Side-chain changes in a minibinder against a plasmid stabilization system protein

The target is a plasmid stabilization system protein from Alphaproteobacteria: MIGRVRFTSQAEADLLDIWLHLAVHAGMDAADRLSRRIETACRRLGTWPELGPARREIAEDARGLVIERWIAFYRIDGADVQIVRVLDGSRDLTMLDWPAVTPPPVRR

The starting binder has 85 residues: MEEIRKLIKEYEEKYEFTFDDKEKQYTLGIAKAADGGIEAFKEAVKYYMDNHSSESPEEIKIIMKILHEYMKWWFKKKAEEAAAQ

In silico complex, binder last:
Amino acid sequence: MIGRVRFTSQAEADLLDIWLHLAVHAGMDAADRLSRRIETACRRLGTWPELGPARREIAEDARGLVIERWIAFYRIDGADVQIVRVLDGSRDLTMLDWPAVTPPPVRR
Amino acid sequence: MEEIRKLIKEYEEKYEFTFDDKEKQYTLGIAKAADGGIEAFKEAVKYYMDNHSSESPEEIKIIMKILHEYMKWWFKKKAEEAAAQ
């Protein structure tokens, strides 16, 4: 069974920041390629949710998928995966906000 | 400003809903910050996220997608201007 992969609002803001940084420094084509690579890697977590190792130093339910120098921090939420943050792997991560699981939005 | 309004309308149609006036004004204001450069735009996004913490998470995600598409257009326009010089 393949679960849905969802990005939190904060993860979407993280992706925008990464895209902007790379678009400025390496051009829009490079930024788009990186964004697609990150999203594609995260989508594989729907099939293999335990692909990223546990990151208990962040939270009991936290996992991290490494994509180049970035880490997608995520949790397994039932059959689904929630991408919580996407951050540079060189950052100090001990103060990372880790929100509670958000119920799926009501359709419509 | 025309492009951001077009994108708002496009995404309202795509997701079959209408942003309220407050959310539209926030989105327009963030997009206009790009006139002051990339750092001004980034600061406007941070301000919005800090002050909009508990509203509709789904609508916030759509706003981030709109702003992403707007900035793609913005960079394309800047590249076209640079190439014309």

The site is a mostly helical face of the target, met by binder helices 3 and 4. Target L16, W19, L20, A23 and V24 form a hydrophobic patch under binder I38, F41, H68, M71, K72 and F75. Further along, binder M49, P57, I60 and K61 surround target S9, while binder K42 and K65 form salt bridges with target D17 and E12, respectively. Every structure and outcome here is computed, and none has been measured. Each step starts from the best design so far, the parent sequence.

1. With K72R, the binder likely ranks above the starting sequence. The lysine, on helix 4, only rests against target W19. Arginine keeps that contact, reaches target M28 and forms a salt bridge with target D32, while binder H68 gains a hydrogen bond to target W19. The long, charged side chain probably suits a spot where an aromatic ring lies near an acid. The change is kept.

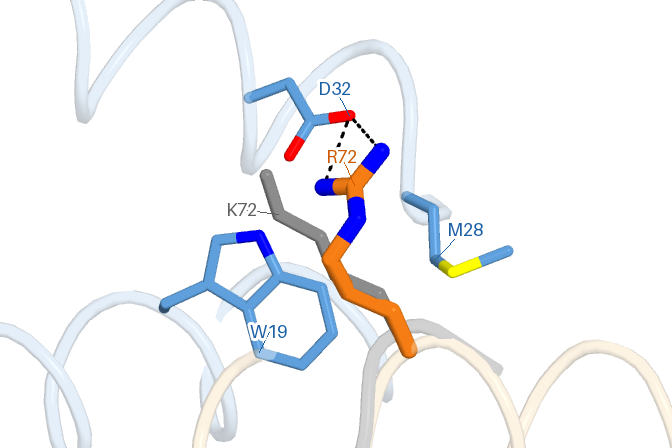
K72R beside target W19, M28 and D32, with the old side chain gray, the new one orange and target residues blue. Dashes in these pictures mark polar contacts in a single prediction; the description keeps to bonds found in a majority of the models.

2. The P57E variant is predicted to bind much more tightly than the parent sequence. Proline, early in helix 4, lies against target P105. Glutamate instead meets target T8 and S9 and hydrogen-bonds to both the backbone and side chain of that serine. Proline's ring can make neither bond, which plausibly explains the gain. E57 is carried forward.

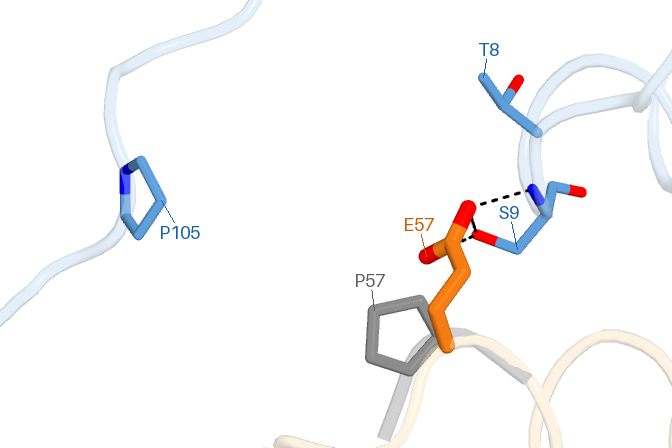
P57E with target T8, S9 and P105.

3. In modelled binding, the variant with E59A and I60A outperforms the parent sequence. Binder position 59 has no lasting target contact either way, and shortening its helix 4 neighbour I60 nearly removes a contact with target S9. Binder E58 picks up target P105, but binder K61 and H68 each lose a hydrogen bond. These contacts do not readily explain the gain, and neither change can be credited alone. Both are kept.

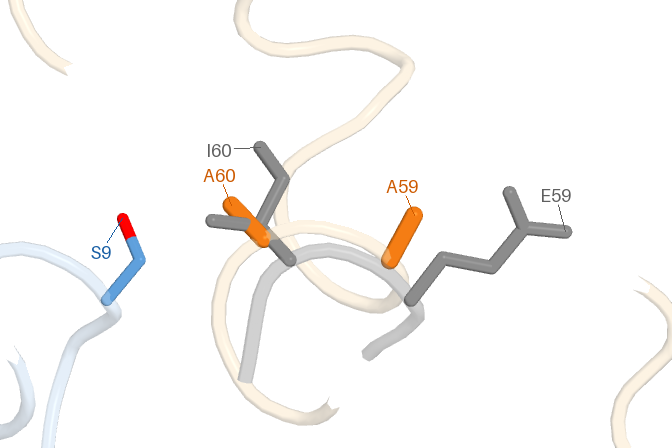
E59A and I60A with target S9.

4. It seems from the prediction that the variant with I38V and F75M binds about as strongly as the parent sequence. On helix 3, valine keeps target V24 and adds L20. On helix 4, methionine covers the same target residues as phenylalanine, W19, A23, V24 and M28, suggesting that this patch does not demand an aromatic ring. Neither change is kept.

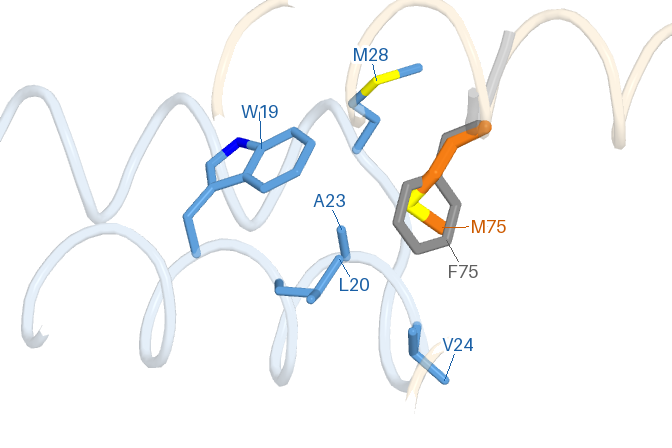
F75M with target W19, L20, A23, V24 and M28.

5. What F17Y and M49H produce is essentially unaltered predicted binding. On helix 3, methionine lies across target S9, Q10 and A13; histidine gives up A13 but hydrogen-bonds to S9 and the Q10 backbone. The new bonds may only repay the cost of taking a polar group out of water. In the binder's loop, Y17 just grazes target V106 and R108. The parent sequence stands.

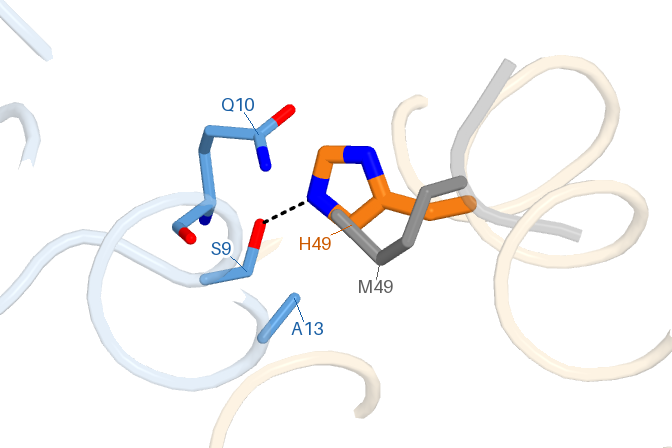
M49H with target S9, Q10 and A13.

6. With F17D and F75D, the binder likely ranks far below the parent sequence. It cannot be placed reliably on the target, so there are no new contacts to read. Putting a carboxylate where binder F75 covered the hydrophobic patch is a plausible cause. However, binder F17, though lacking a stable target contact, could matter to the fold. Both changes are dropped.

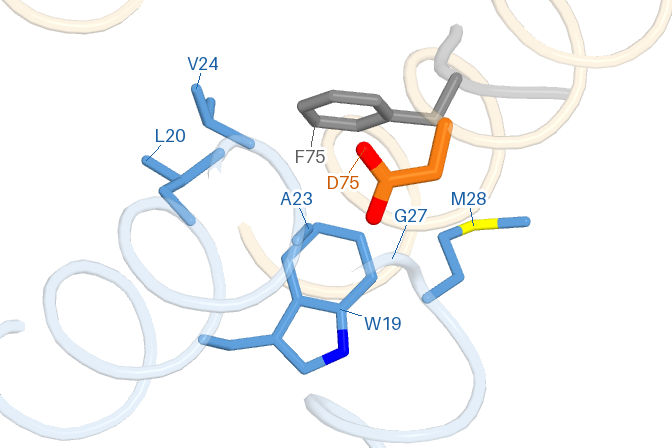
F75D, laid onto the parent sequence's pose, with target W19, L20, A23, V24 and M28.

7. The I38V variant is expected to bind about as tightly as the parent sequence. As in step 4, valine touches target L20 as well as V24, and binder E58 loses target P105. Either branched hydrophobic residue appears to serve at this edge of the patch. I38 stays.

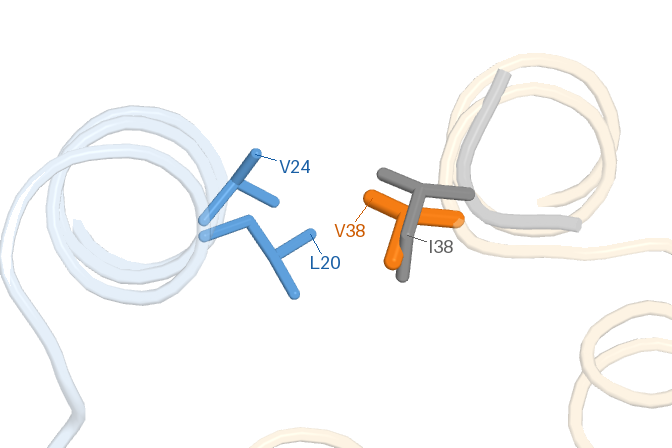
I38V with target L20 and V24.

8. The E57L variant's computed binding falls short of the parent sequence's. Leucine only brushes target S9 and T102, both hydrogen bonds to S9 vanish, and binder K61 loses target T8. Together with step 2, this suggests that glutamate contributes through its hydrogen bonds, beyond simply replacing proline. E57 is retained.

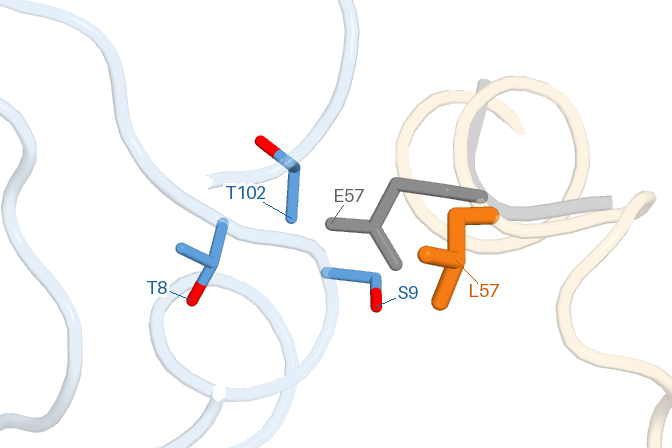
E57L with target T8, S9 and T102.

9. What E16D and F75S produce is weaker predicted binding. In the binder's loop, E16 only skims target R107, whereas aspartate forms a salt bridge with target R108. Serine, however, scarcely reaches target W19 and M28 and loses A23 and V24 altogether. Uncovering the hydrophobic patch is the likelier cause, although the pairing prevents a firm assignment. Neither change is kept.

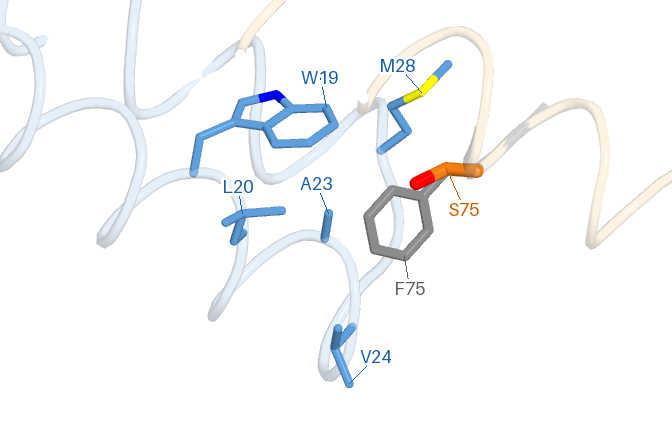
F75S with target W19, L20, A23, V24 and M28.

10. With F17Q and K76Y, the binder likely ranks far below the parent sequence. K76, on helix 4, leans on target M28, and tyrosine fails to hold that contact. Binder I38 and E58 also lose target V24 and P105, respectively. Binder position 17 has no settled contact before or after, so any harm from glutamine is presumably indirect. The two effects cannot be separated, and both changes are discarded.

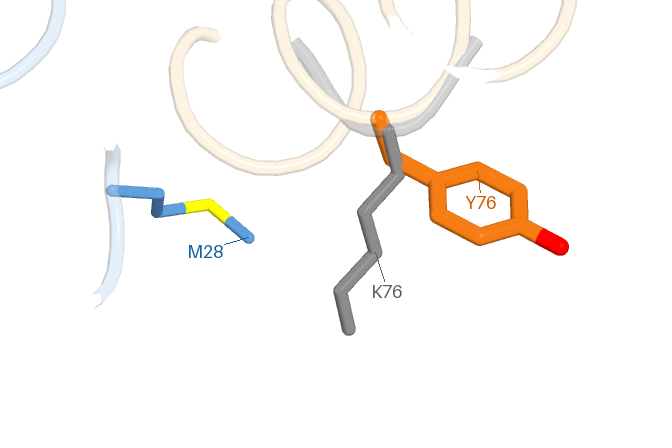
K76Y with target M28.

11. The E16F variant is predicted to bind about as tightly as the parent sequence. Phenylalanine loses the glutamate's glancing contact with target R107, which instead makes polar contacts with binder T18, E23 and S56. This arginine sits near the target's C terminus and may be mobile enough to swap partners with little consequence. E16 stays.

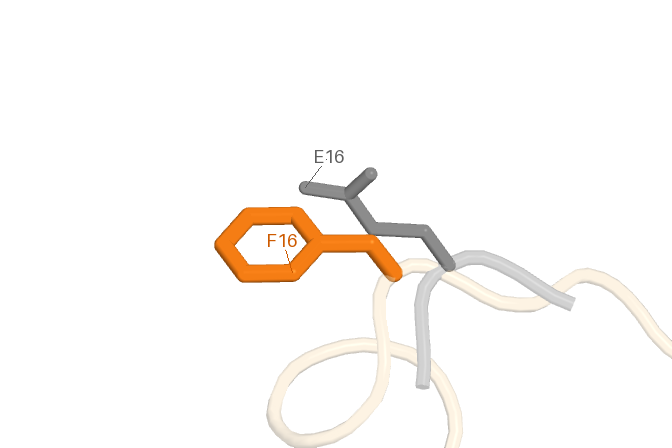
E16F, with no target residue close enough to be drawn.

12. In modelled binding, the R72L variant underperforms the parent sequence by a wide margin. Leucine still sits against target W19 but cannot pair with target D32. As this is a single change, it points to the salt bridge as the arginine's main contribution. R72 is retained.

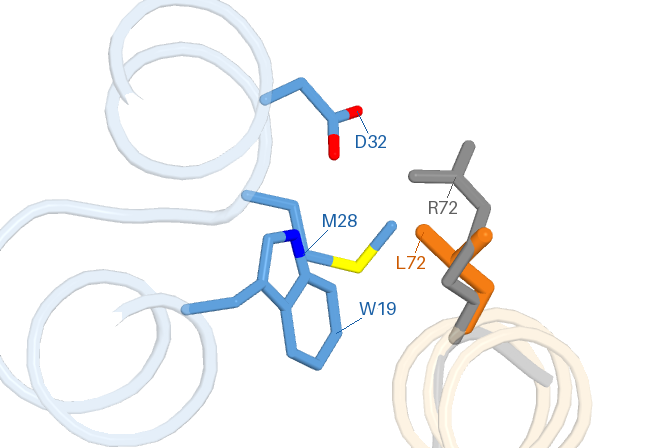
R72L with target W19, M28 and D32.

13. It seems that the variant with H68R and R72K binds, as modelled, about as strongly as the parent sequence. Binder R68 preserves the histidine's contacts with target L16 and W19 and adds a salt bridge to target E39. Binder K72 now pairs with target D32, which it does not do in the starting design. Lysine may suffice when it makes that bridge, or R68 may offset a loss. The parent sequence is unchanged.

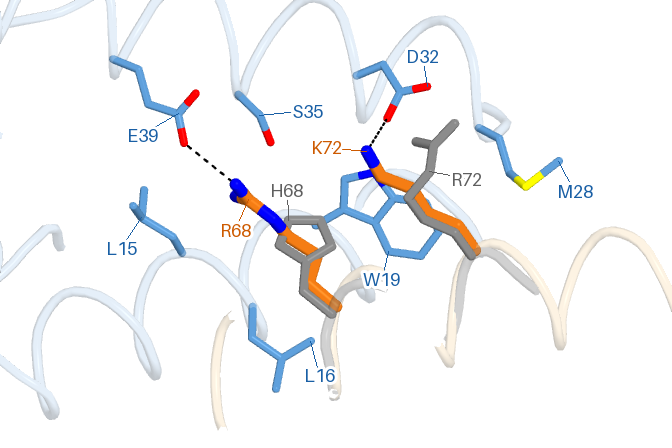
H68R and R72K with target L16, W19, D32 and E39.

14. What F17Y and R72I produce is weaker computed binding. Isoleucine lies against target W19 and M28 but loses the bridge to D32, while binder Y17 makes no persistent contact. Since F17Y appears tolerated in step 5, the lost charge is the likelier culprit, echoing the leucine result. Neither change is kept.

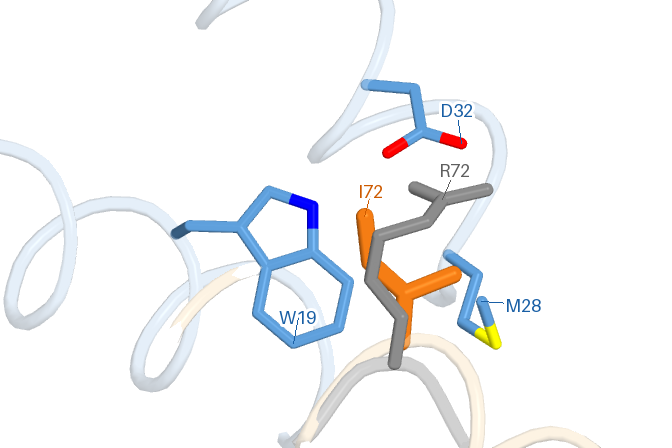
R72I with target W19, M28 and D32.

15. With D20T and K61V, the binder likely ranks above the parent sequence. In the binder's loop, threonine just reaches target R108, where aspartate had no regular contact. On helix 4, valine keeps the lysine's contact with target S9 and loses T8. The contacts offer no clear explanation, and either change could be responsible. Both are carried forward.

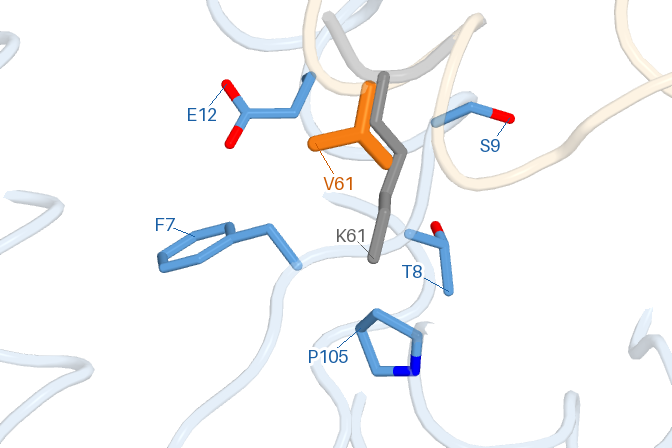
K61V with target F7, T8, S9, E12 and P105.

16. The F75L variant is expected to bind about as tightly as the parent sequence. Of the phenylalanine's partners, leucine holds only target W19, but binder I38 and K42 now meet target L20. A smaller hydrophobic residue seems tolerable, perhaps because other side chains help cover the patch. F75 stays.

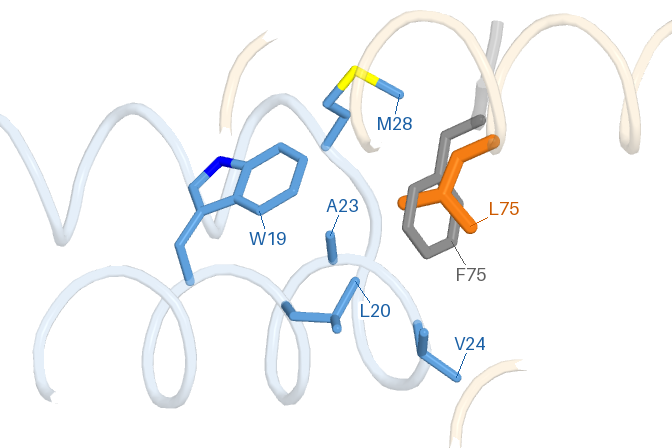
F75L with target W19, L20, A23, V24 and M28.

The best design comes from step 15 and carries P57E, K72R, E59A, I60A, D20T and K61V. It is predicted to bind far better than the start, with a confidently modelled interface.

Its sequence is: MEEIRKLIKEYEEKYEFTFTDKEKQYTLGIAKAADGGIEAFKEAVKYYMDNHSSESEEAAVIIMKILHEYMRWWFKKKAEEAAAQ

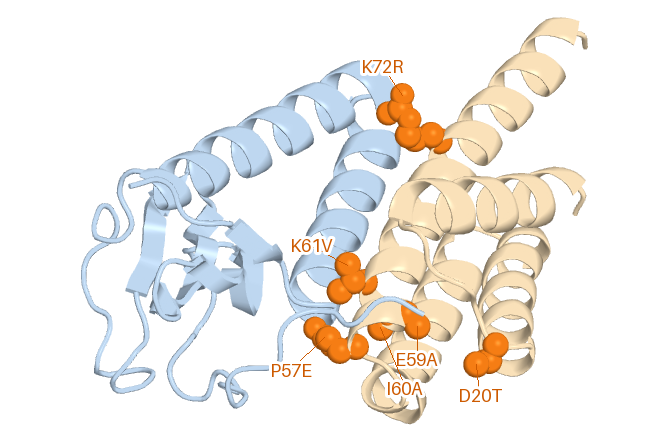
The whole final complex, with the target pale blue, the binder pale orange and side chains that differ from the start as orange spheres.

Against this target, the predictions favor a covered hydrophobic patch flanked by polar anchors. One anchor is glutamate at binder position 57, hydrogen-bonded to target S9. The other is a positive residue at binder position 72, preferably arginine, lying on target W19 and pairing with D32. On the patch, binder position 75 suits a sizeable hydrophobic residue such as phenylalanine, leucine or methionine, and position 38 takes isoleucine or valine. Binder F41, M64 and M71 supply further packing and K42 and K65 supply salt bridges, though none of these is varied here. Binder A59 with A60, and T20 with V61, are favored as pairs, for unclear reasons.

The predictions argue against nonpolar residues at binder positions 57 and 72. Less certainly, because the evidence comes from paired changes, they also disfavor serine or aspartate at 75, aspartate or glutamine at 17, and tyrosine at 76.